Scientist: The site on peptidyl-tRNA hydrolase from Agaricomycotina mixes greasy, polar and charged groups. How can a nanobody cover it while compensating for the water it displaces?

The target sequence is: MQIVVRRDLLEAEGWGVGPLMAQVAHATAAVLHETKDAADTLAYMDDLKNMRKAVLQTTDEKSLRRLSELLLGASPSVPHHMWIEQPEDVPTCIALAPNRRDNRIKKALDKAGCRLWRG

The starting nanobody is: QVQLVESGGGLVQPGGSLRLSCAASGSNIKIQFAGWYRQAPGEQRESVASMAGSGKTNYADSVKGRFTISRDNAKNTVALQMNSLKPEDTAVYYCHAAIQTGRSQRLYWGQGTQVTVSS

This is the structural model for those sequences.
């Protein structure tokens, strides 16, 4: 499953690595709970040995929101959860529901400037 | 308890017009972006029109120049003005939106409203 985190939270907004890890955990838990009855989520959760996650980065809030728009606009739309940290009202992270990474997902991630987290 | 409720469907003659409306209900909710989809019997659900958070619009080629998506942020509503309707526009029309509810933004579907274009 793919999880996309804003790189600017680390590099520009002064967030520590610990809080960023918490965002990943929040979004992941939320999307798995929301899609618990979906076939792809059931298969993902049943196979703990191969429970892989790709943590990706995107530049900023604008690109993170662009990803959500592209996922809605896909055919079929791609289930995902965007975590909003409170009280700051800051979107931090998107977790896609477990999926078979196909061309519509590859295109959405690419158009939103998502790439593997480095560093 | 987020609900998307469509209205404005019905029976109309070819060349006629309809205005669909989609209202989001619930506490502390905000439609971030939305689109309209349609599904005819025996066909796959297809995107008709969408509006990004920025207000940028996209339309299916089959409806360009005839349909107009609009949004009222104050009322938390999205509308689809459908002009010059054709029999091939007959379908169930669905509102599909990304809605923020506090710490979460996820995708929602409305229940659908029937549009029938027939003489």
């Amino acid at each position: 499953m793919q999880i996309v985190v804003r790189r600017d939270l680390l590099e520009a907004e002064g967030w520590g690595v610990g809080p960023l890890m918490a965002q990943v955990a929040h979004a992941t838990a939320a999307v798995l709970h929301e899609t618990k009855d979906a076939a792809d989520t059931l298969a993902y959760m049943d196979d703990l040995k191969n429970m892989r996650k790709a943590v990706l980065q995107t530049t900023d809030e604008k690109s993170l929101r662009r990803l959500s728009e592209l996922l809605l606009g896909a055919s079929p739309s791609v289930p995902h959860h965007m975590w909003i940290e409170q009280p700051e009202d800051v979107p931090t992270c998107i977790a896609l529901a477990p999926n078979r990474r196909d061309n519509r997902i590859k295109k959405a991630l690419d158009k939103a400037g998502c790439r593997l987290w480095r560093g | 308890q987020v609900q998307l409720v469509e209205s404005g469907g019905g029976l109309v003659q070819p060349g006629g017009s309809l205005r669909l409306s989609c209202a989001a209900s619930g506490s502390n909710i905000k439609i971030q972006f939305a689109g309209w989809y349609r599904q005819a019997p025996g066909e796959q659900r297809e995107s008709v029109a969408s509006m990004a958070g920025s207000g940028k619009t996209n339309y299916a080629d089959s409806v360009k120049g005839r349909f107009t998506i609009s949004r009222d942020n104050a009322k938390n509503t999205v509308a689809l003005q459908m002009n010059s309707l054709k029999p091939e526009d007959t379908a169930v029309y669905y509102c599909h939106a990304a809605i923020q509810t506090g710490r979460s933004q996820r995708l929602y579907w409305g229940q659908g409203t029937q549009v029938t274009v027939s003489s």

Colleague: We can compare mutants with the template, meaning the best design so far. All structures and changes in binding here are computed, not measured. Numbering is sequential along each chain and follows no antibody scheme.

Scientist: What's the binding verdict on changing the binder's Ser54 to Val, His96 to Gln, Gly102 to Leu and Ser104 to Ile?

Colleague: Unfavorable: predicted binding is weaker. The edits add hydrophobic bulk to the CDR2 and CDR3 loops, but neither design has a reliable placement on the target, so contacts cannot explain the result.

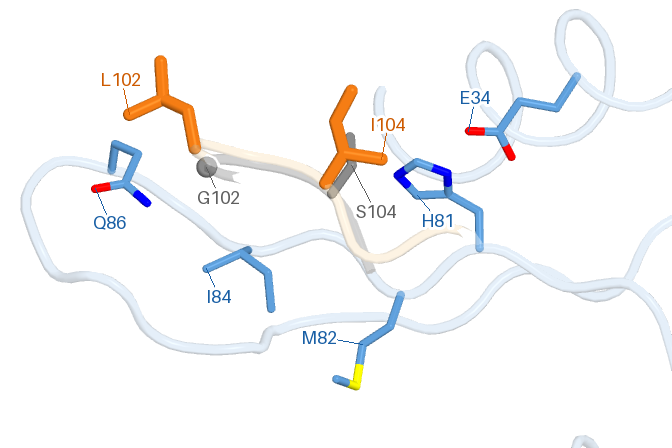
Ser104 to Ile and Gly102 to Leu, with old side chains gray, new ones orange, and target Glu34, His81, Met82, Ile84 and Gln86 blue. Throughout, dashed lines are the polar contacts of just the one model drawn; the text follows the consensus of the predictions, so the two can differ.

Scientist: Do Phe33 to Tyr, His96 to Thr, Ala98 to Phe and Arg103 to Leu strengthen or weaken the complex?

Colleague: They are predicted to weaken it. CDR1 gains a hydroxyl, while CDR3 gains a phenyl ring and loses a positive charge. The binding mode remains uncertain, and so does the cause.

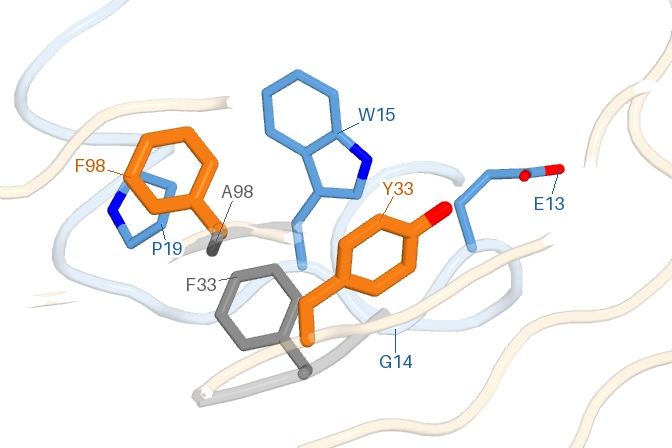
Phe33 to Tyr and Ala98 to Phe, with the old binder overlaid on the new pose, beside target Glu13, Gly14, Trp15 and Pro19.

Scientist: Tell me whether Gly53 to Pro, Ser54 to Asp and Gln105 to Leu improve affinity.

Colleague: No, predicted affinity drops. Proline restricts the CDR2 backbone, aspartate adds charge beside it, and leucine makes CDR3 greasier, but there are no trustworthy contacts to interpret. The starting design remains the template.

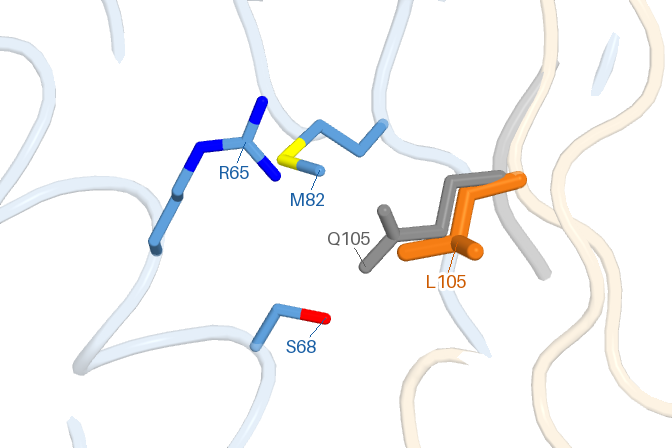
Gln105 to Leu, with target Arg65, Ser68 and Met82.

Scientist: Is binding diminished in the mutant with Gln100 to Glu, Gly102 to Arg and Leu107 to Phe?

Colleague: No, predicted binding is greatly enhanced, and a well-defined pose appears. In the binder's CDR3, Glu100 forms a salt bridge with target Arg65 and rests against target Ile84. Arg102 makes a backbone hydrogen bond to target Gln86, and Phe107 nestles against target Leu72, Pro79 and His80. Charge pairing and nonpolar burial plausibly anchor the loop together, though no edit is isolated. All three enter the template.

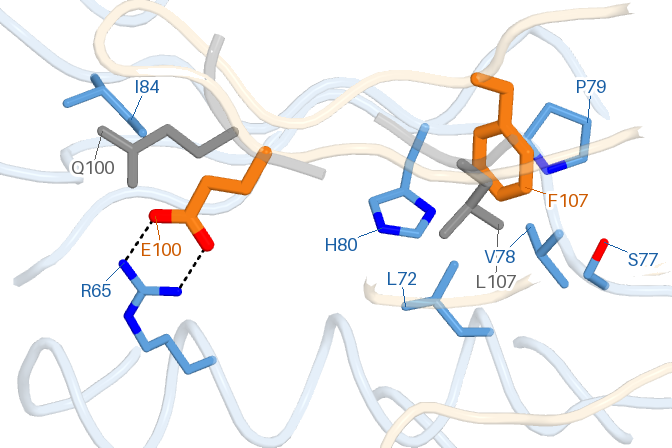
Leu107 to Phe and Gln100 to Glu, with target Arg65, Leu72, Pro79, His80 and Ile84.

Scientist: If the binder carried Ser104 to Tyr and Phe107 to Leu, would binding get stronger?

Colleague: No, it is expected to stay about the same. Tyr104 contacts target His81 as serine does. Leu107 keeps target Leu72 but loses Pro79 and His80. Elsewhere, binder His96 gains a hydrogen bond to target Ser77, binder Phe33 leaves that serine, and binder Gln105 loses its hydrogen bond to target His80. Leucine seems tolerable at 107 in this setting, but the template stays.

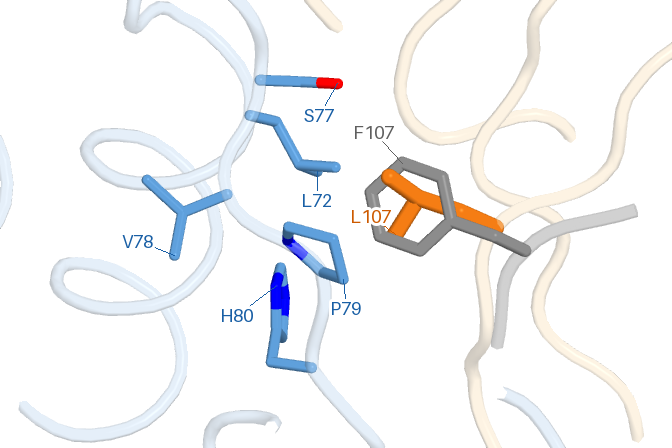
Phe107 to Leu, with target Leu72, Ser77, Pro79 and His80.

Scientist: Could Ala52 to Leu and Ala98 to Gly weaken the interaction?

Colleague: Yes, the prediction is that they do. Leu52 in CDR2 reaches target Leu72 and Gly73, where alanine has no lasting contact, and binder position 98 only grazes Leu72 either way. These contacts don't explain the loss, although glycine may loosen CDR3. Neither edit is kept.

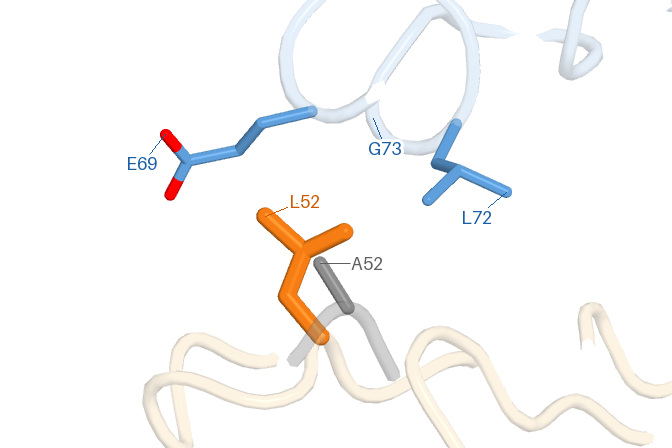
Ala52 to Leu, with target Glu69, Leu72 and Gly73.

Scientist: What's the verdict on Arg106 to Thr with Phe107 to Trp?

Colleague: Very unfavorable: modelled binding is far weaker, and the pose becomes uncertain. The template's Arg106 lies against target Glu34 and His81 and forms a salt bridge with the glutamate. Threonine lacks that reach and charge, while tryptophan may be too large for Phe107's place. Either edit could be responsible.

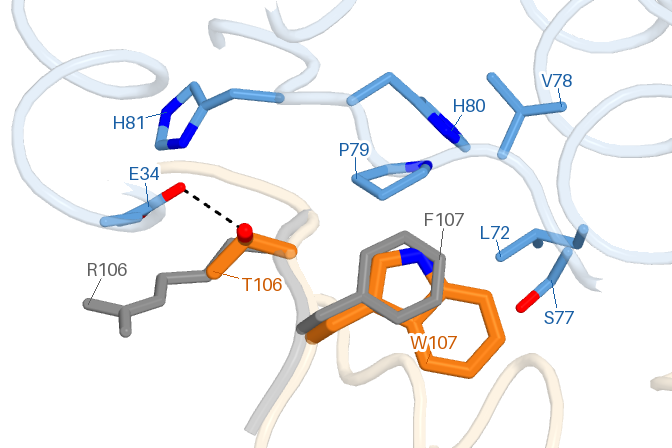
Phe107 to Trp and Arg106 to Thr, with target Glu34, Leu72, Pro79, His80 and His81.

Scientist: Do Ser104 to Ala and Gln105 to Leu strengthen or weaken the complex?

Colleague: They strengthen it in the predictions, and both join the template. Ala104 keeps the contact with target His81 without needing a hydroxyl. Leu105 gives up glutamine's hydrogen bonds to target Ser68 and His80 and packs against His80 and Met82, retaining the backbone-to-backbone hydrogen bond with Met82. Nonpolar packing may pay better here than polar bonds that compete with water. Leu105 also appears in an unfavorable mutant of the starting design, so context seems to matter.

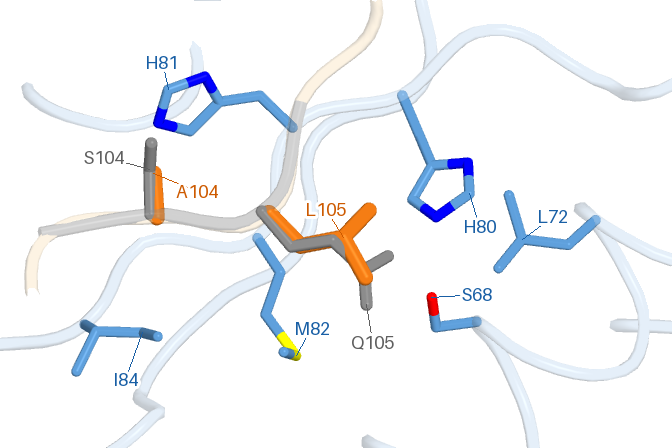
Gln105 to Leu and Ser104 to Ala, with target Ser68, His80, His81 and Met82.

Scientist: Do Asn28 to Gly, Ala104 to Gly and Phe107 to Asn improve affinity?

Colleague: No, computed affinity drops sharply. Binder position 28 has no stable contact either way. Gly104 loses target His81 and only brushes Met82 and Ile84. Asn107 trades the ring's packing for contact with target Glu34 and hydrogen bonds to it and the His80 backbone. Binder Leu105 gains a backbone hydrogen bond to target His81, but binder Arg103 loses its backbone pairing with target Ile84, and Arg106 its packing against target Glu34. The new polar bonds apparently cannot repay those losses.

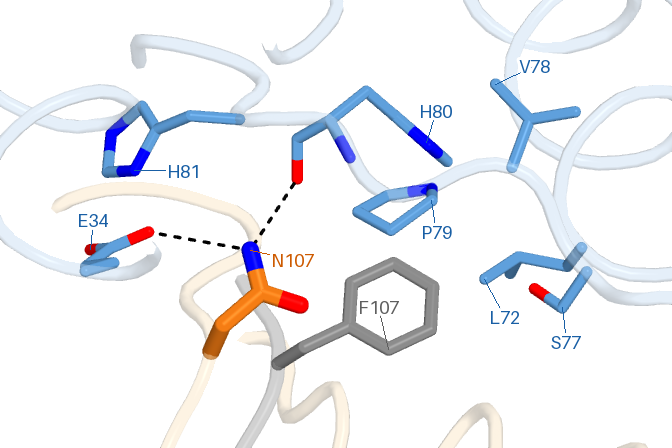
Phe107 to Asn, with target Glu34, Leu72, Pro79 and His80.

Scientist: Is binding diminished with Asn58 to Ser, Leu105 to Phe and Phe107 to Met?

Colleague: Yes, predicted binding is greatly diminished, with no dependable pose. The template's Asn58, in CDR2, hydrogen-bonds to target Ser75, which a shorter serine might miss. Phenylalanine may crowd Leu105's place, and methionine replaces a flat ring with a flexible chain. Their effects cannot be separated.

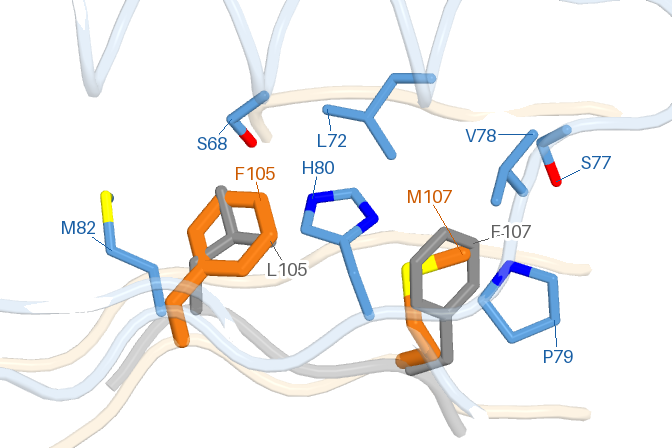
Leu105 to Phe and Phe107 to Met, with target Leu72, Pro79, His80 and Met82.

Scientist: If the binder carried Phe33 to Tyr, Glu100 to Trp, Leu105 to Asn and Arg106 to Tyr, would binding get stronger?

Colleague: No, it is expected to weaken severely, leaving no clear placement. The edits remove the charges that pair with target Arg65 and Glu34, along with the leucine against target His80 and Met82. Those losses seem likelier causes than an added hydroxyl near target Leu72 and Ser77.

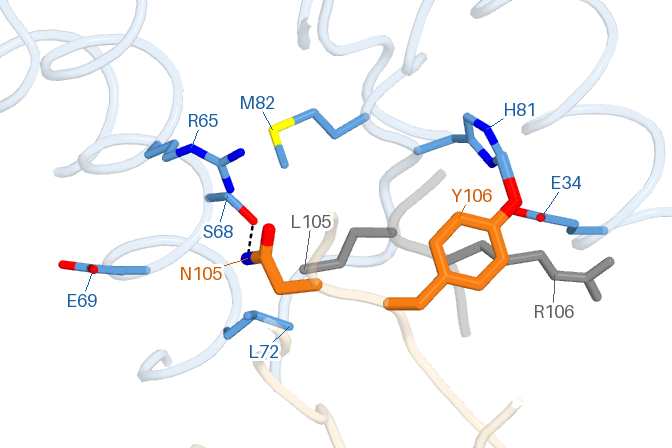
Leu105 to Asn and Arg106 to Tyr, with target Glu34, Arg65, Ser68, His81 and Met82.

Scientist: Could Glu100 to Gln, Arg102 to Asp and Arg103 to Ser weaken the interaction?

Colleague: Yes, a large loss is predicted, and the pose is unresolved. Glutamine cannot form the salt bridge with target Arg65. The binder's Arg102 and Arg103 make backbone hydrogen bonds to target Gln86 and Ile84 respectively. Other residues could do that in principle, so these replacements may act through loop shape or charge.

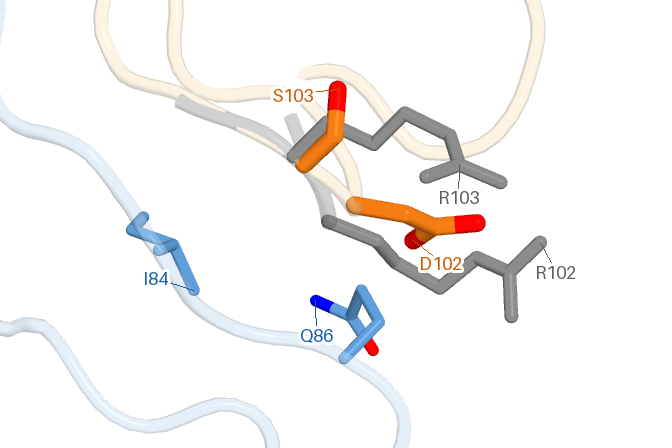
Arg103 to Ser and Arg102 to Asp, with target Ile84 and Gln86.

Scientist: What's the verdict on Ala104 to Tyr, Leu105 to Phe and Phe107 to His?

Colleague: Unfavorable: far weaker predicted binding, without a credible pose. The template's residues here cover target Leu72 and Pro79 through Met82. Since an earlier mutant tolerates Tyr104, suspicion falls more on the extra bulk at 105 or the more polar ring at 107. The template is unchanged.

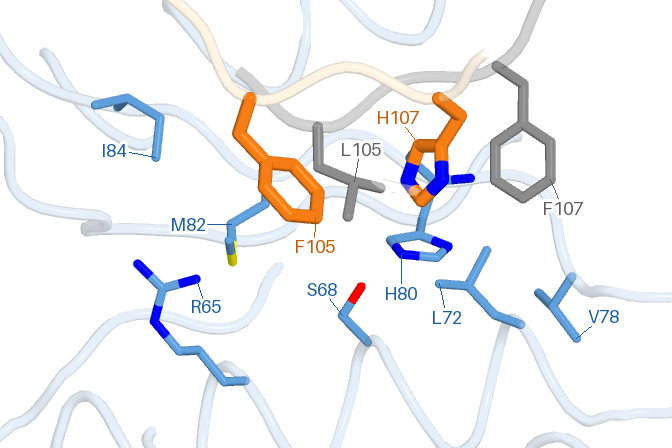
Leu105 to Phe and Phe107 to His, with target Ser68, Leu72, His80 and Met82.

Scientist: Do Phe33 to Tyr and Ala52 to Leu strengthen or weaken the complex?

Colleague: They strengthen the modelled complex, and both are carried forward. Tyr33 keeps phenylalanine's contacts with target Leu72 and Ser77, while Leu52 adds packing against Leu72 and Gly73 on the target helix. Covering more of that helix may help. Leu52 makes the same contacts in the unfavorable mutant with Gly98, which hints that glycine is the liability there, although the templates differ.

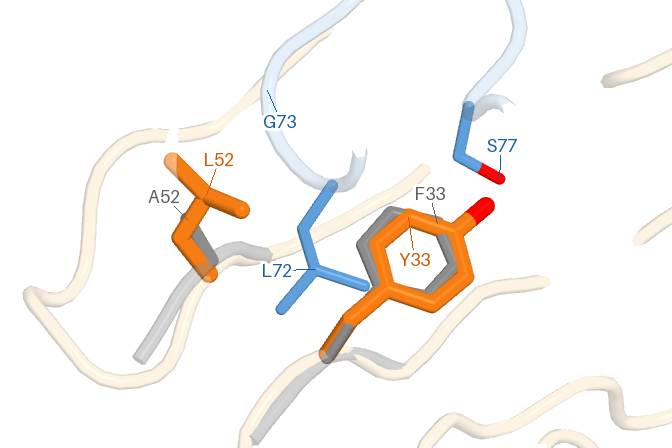
Phe33 to Tyr and Ala52 to Leu, with target Leu72, Gly73 and Ser77.

Scientist: Tell me whether Arg102 to Leu and Leu105 to Asn improve affinity.

Colleague: No, predicted affinity falls steeply. The backbone hydrogen bonds to target Gln86 and Met82 survive, and binder Ala98 gains packing against target Leu72. Asn105 still touches target Met82 but exchanges His80 packing for a hydrogen bond to Ser68. That fits a preference for leucine over an amide here, though losing the arginine could also matter.

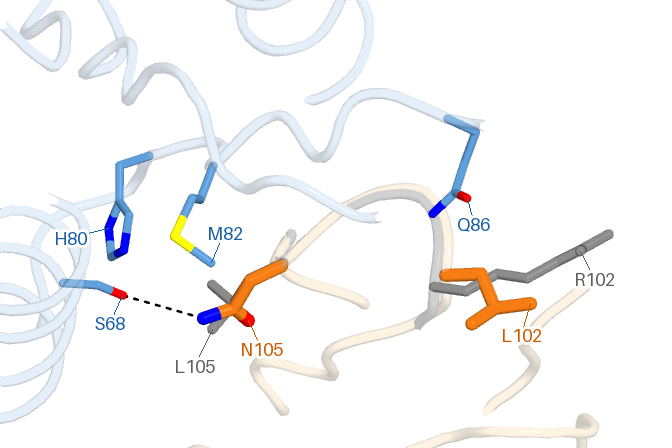
Leu105 to Asn and Arg102 to Leu, with target Ser68, His80, Met82 and Gln86.

Scientist: Is binding diminished with Asn28 to Gly, Gln32 to Arg, Tyr33 to Met and Gly53 to Leu?

Colleague: No, it is predicted to be enhanced, and all four edits enter the template. Met33 keeps target Leu72 but loses Ser77, and binder Ala98 settles against Leu72. Binder positions 28 and 53 make no persistent contact before or after. Gln32 only skims target Leu72, whereas Arg32 sits near target Arg65, where like charges should repel. The contacts don't readily explain the gain.

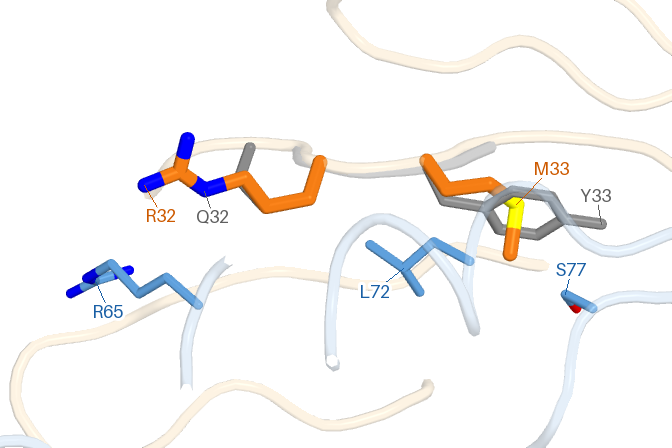
Tyr33 to Met and Gln32 to Arg, with target Arg65, Leu72 and Ser77.

Scientist: Which design comes out best overall?

Colleague: That latest template, with a confidently modelled interface and far better predicted binding than the start.

Its sequence is: QVQLVESGGGLVQPGGSLRLSCAASGSGIKIRMAGWYRQAPGEQRESVASMLLSGKTNYADSVKGRFTISRDNAKNTVALQMNSLKPEDTAVYYCHAAIETRRALRFYWGQGTQVTVSS

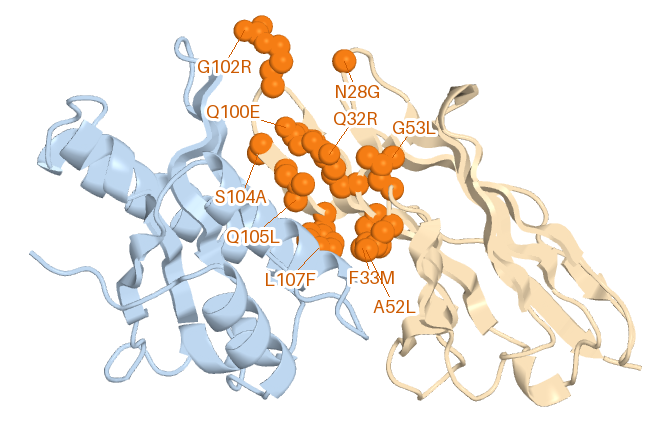
The whole final complex, with the target pale blue, the binder pale orange, and side chains that differ from the start as orange spheres.

Scientist: What does this target want from a binder?

Colleague: The predictions favor a CDR3 whose backbone pairs with the target's strand, through binder 103 and 105 to target Ile84 and Met82. Complementary charges flank that pairing: Glu100 for target Arg65, and Arg106 for target Glu34. Arg102 and Arg103 engage target Gln86.

They also favor nonpolar cover, with Ala104 on target His81, Leu105 on target His80 and Met82, and Phe107 on target Leu72, Pro79 and His80, though leucine can be tolerated at 107. The binder's Met33, Leu52 and Ala98 gather around that same Leu72.

They disfavor removing the salt bridges or placing glycine at binder 98 or 104, phenylalanine or asparagine at 105, or tryptophan, methionine, histidine or asparagine at 107. Because every mutant combines edits, each of these preferences remains an inference.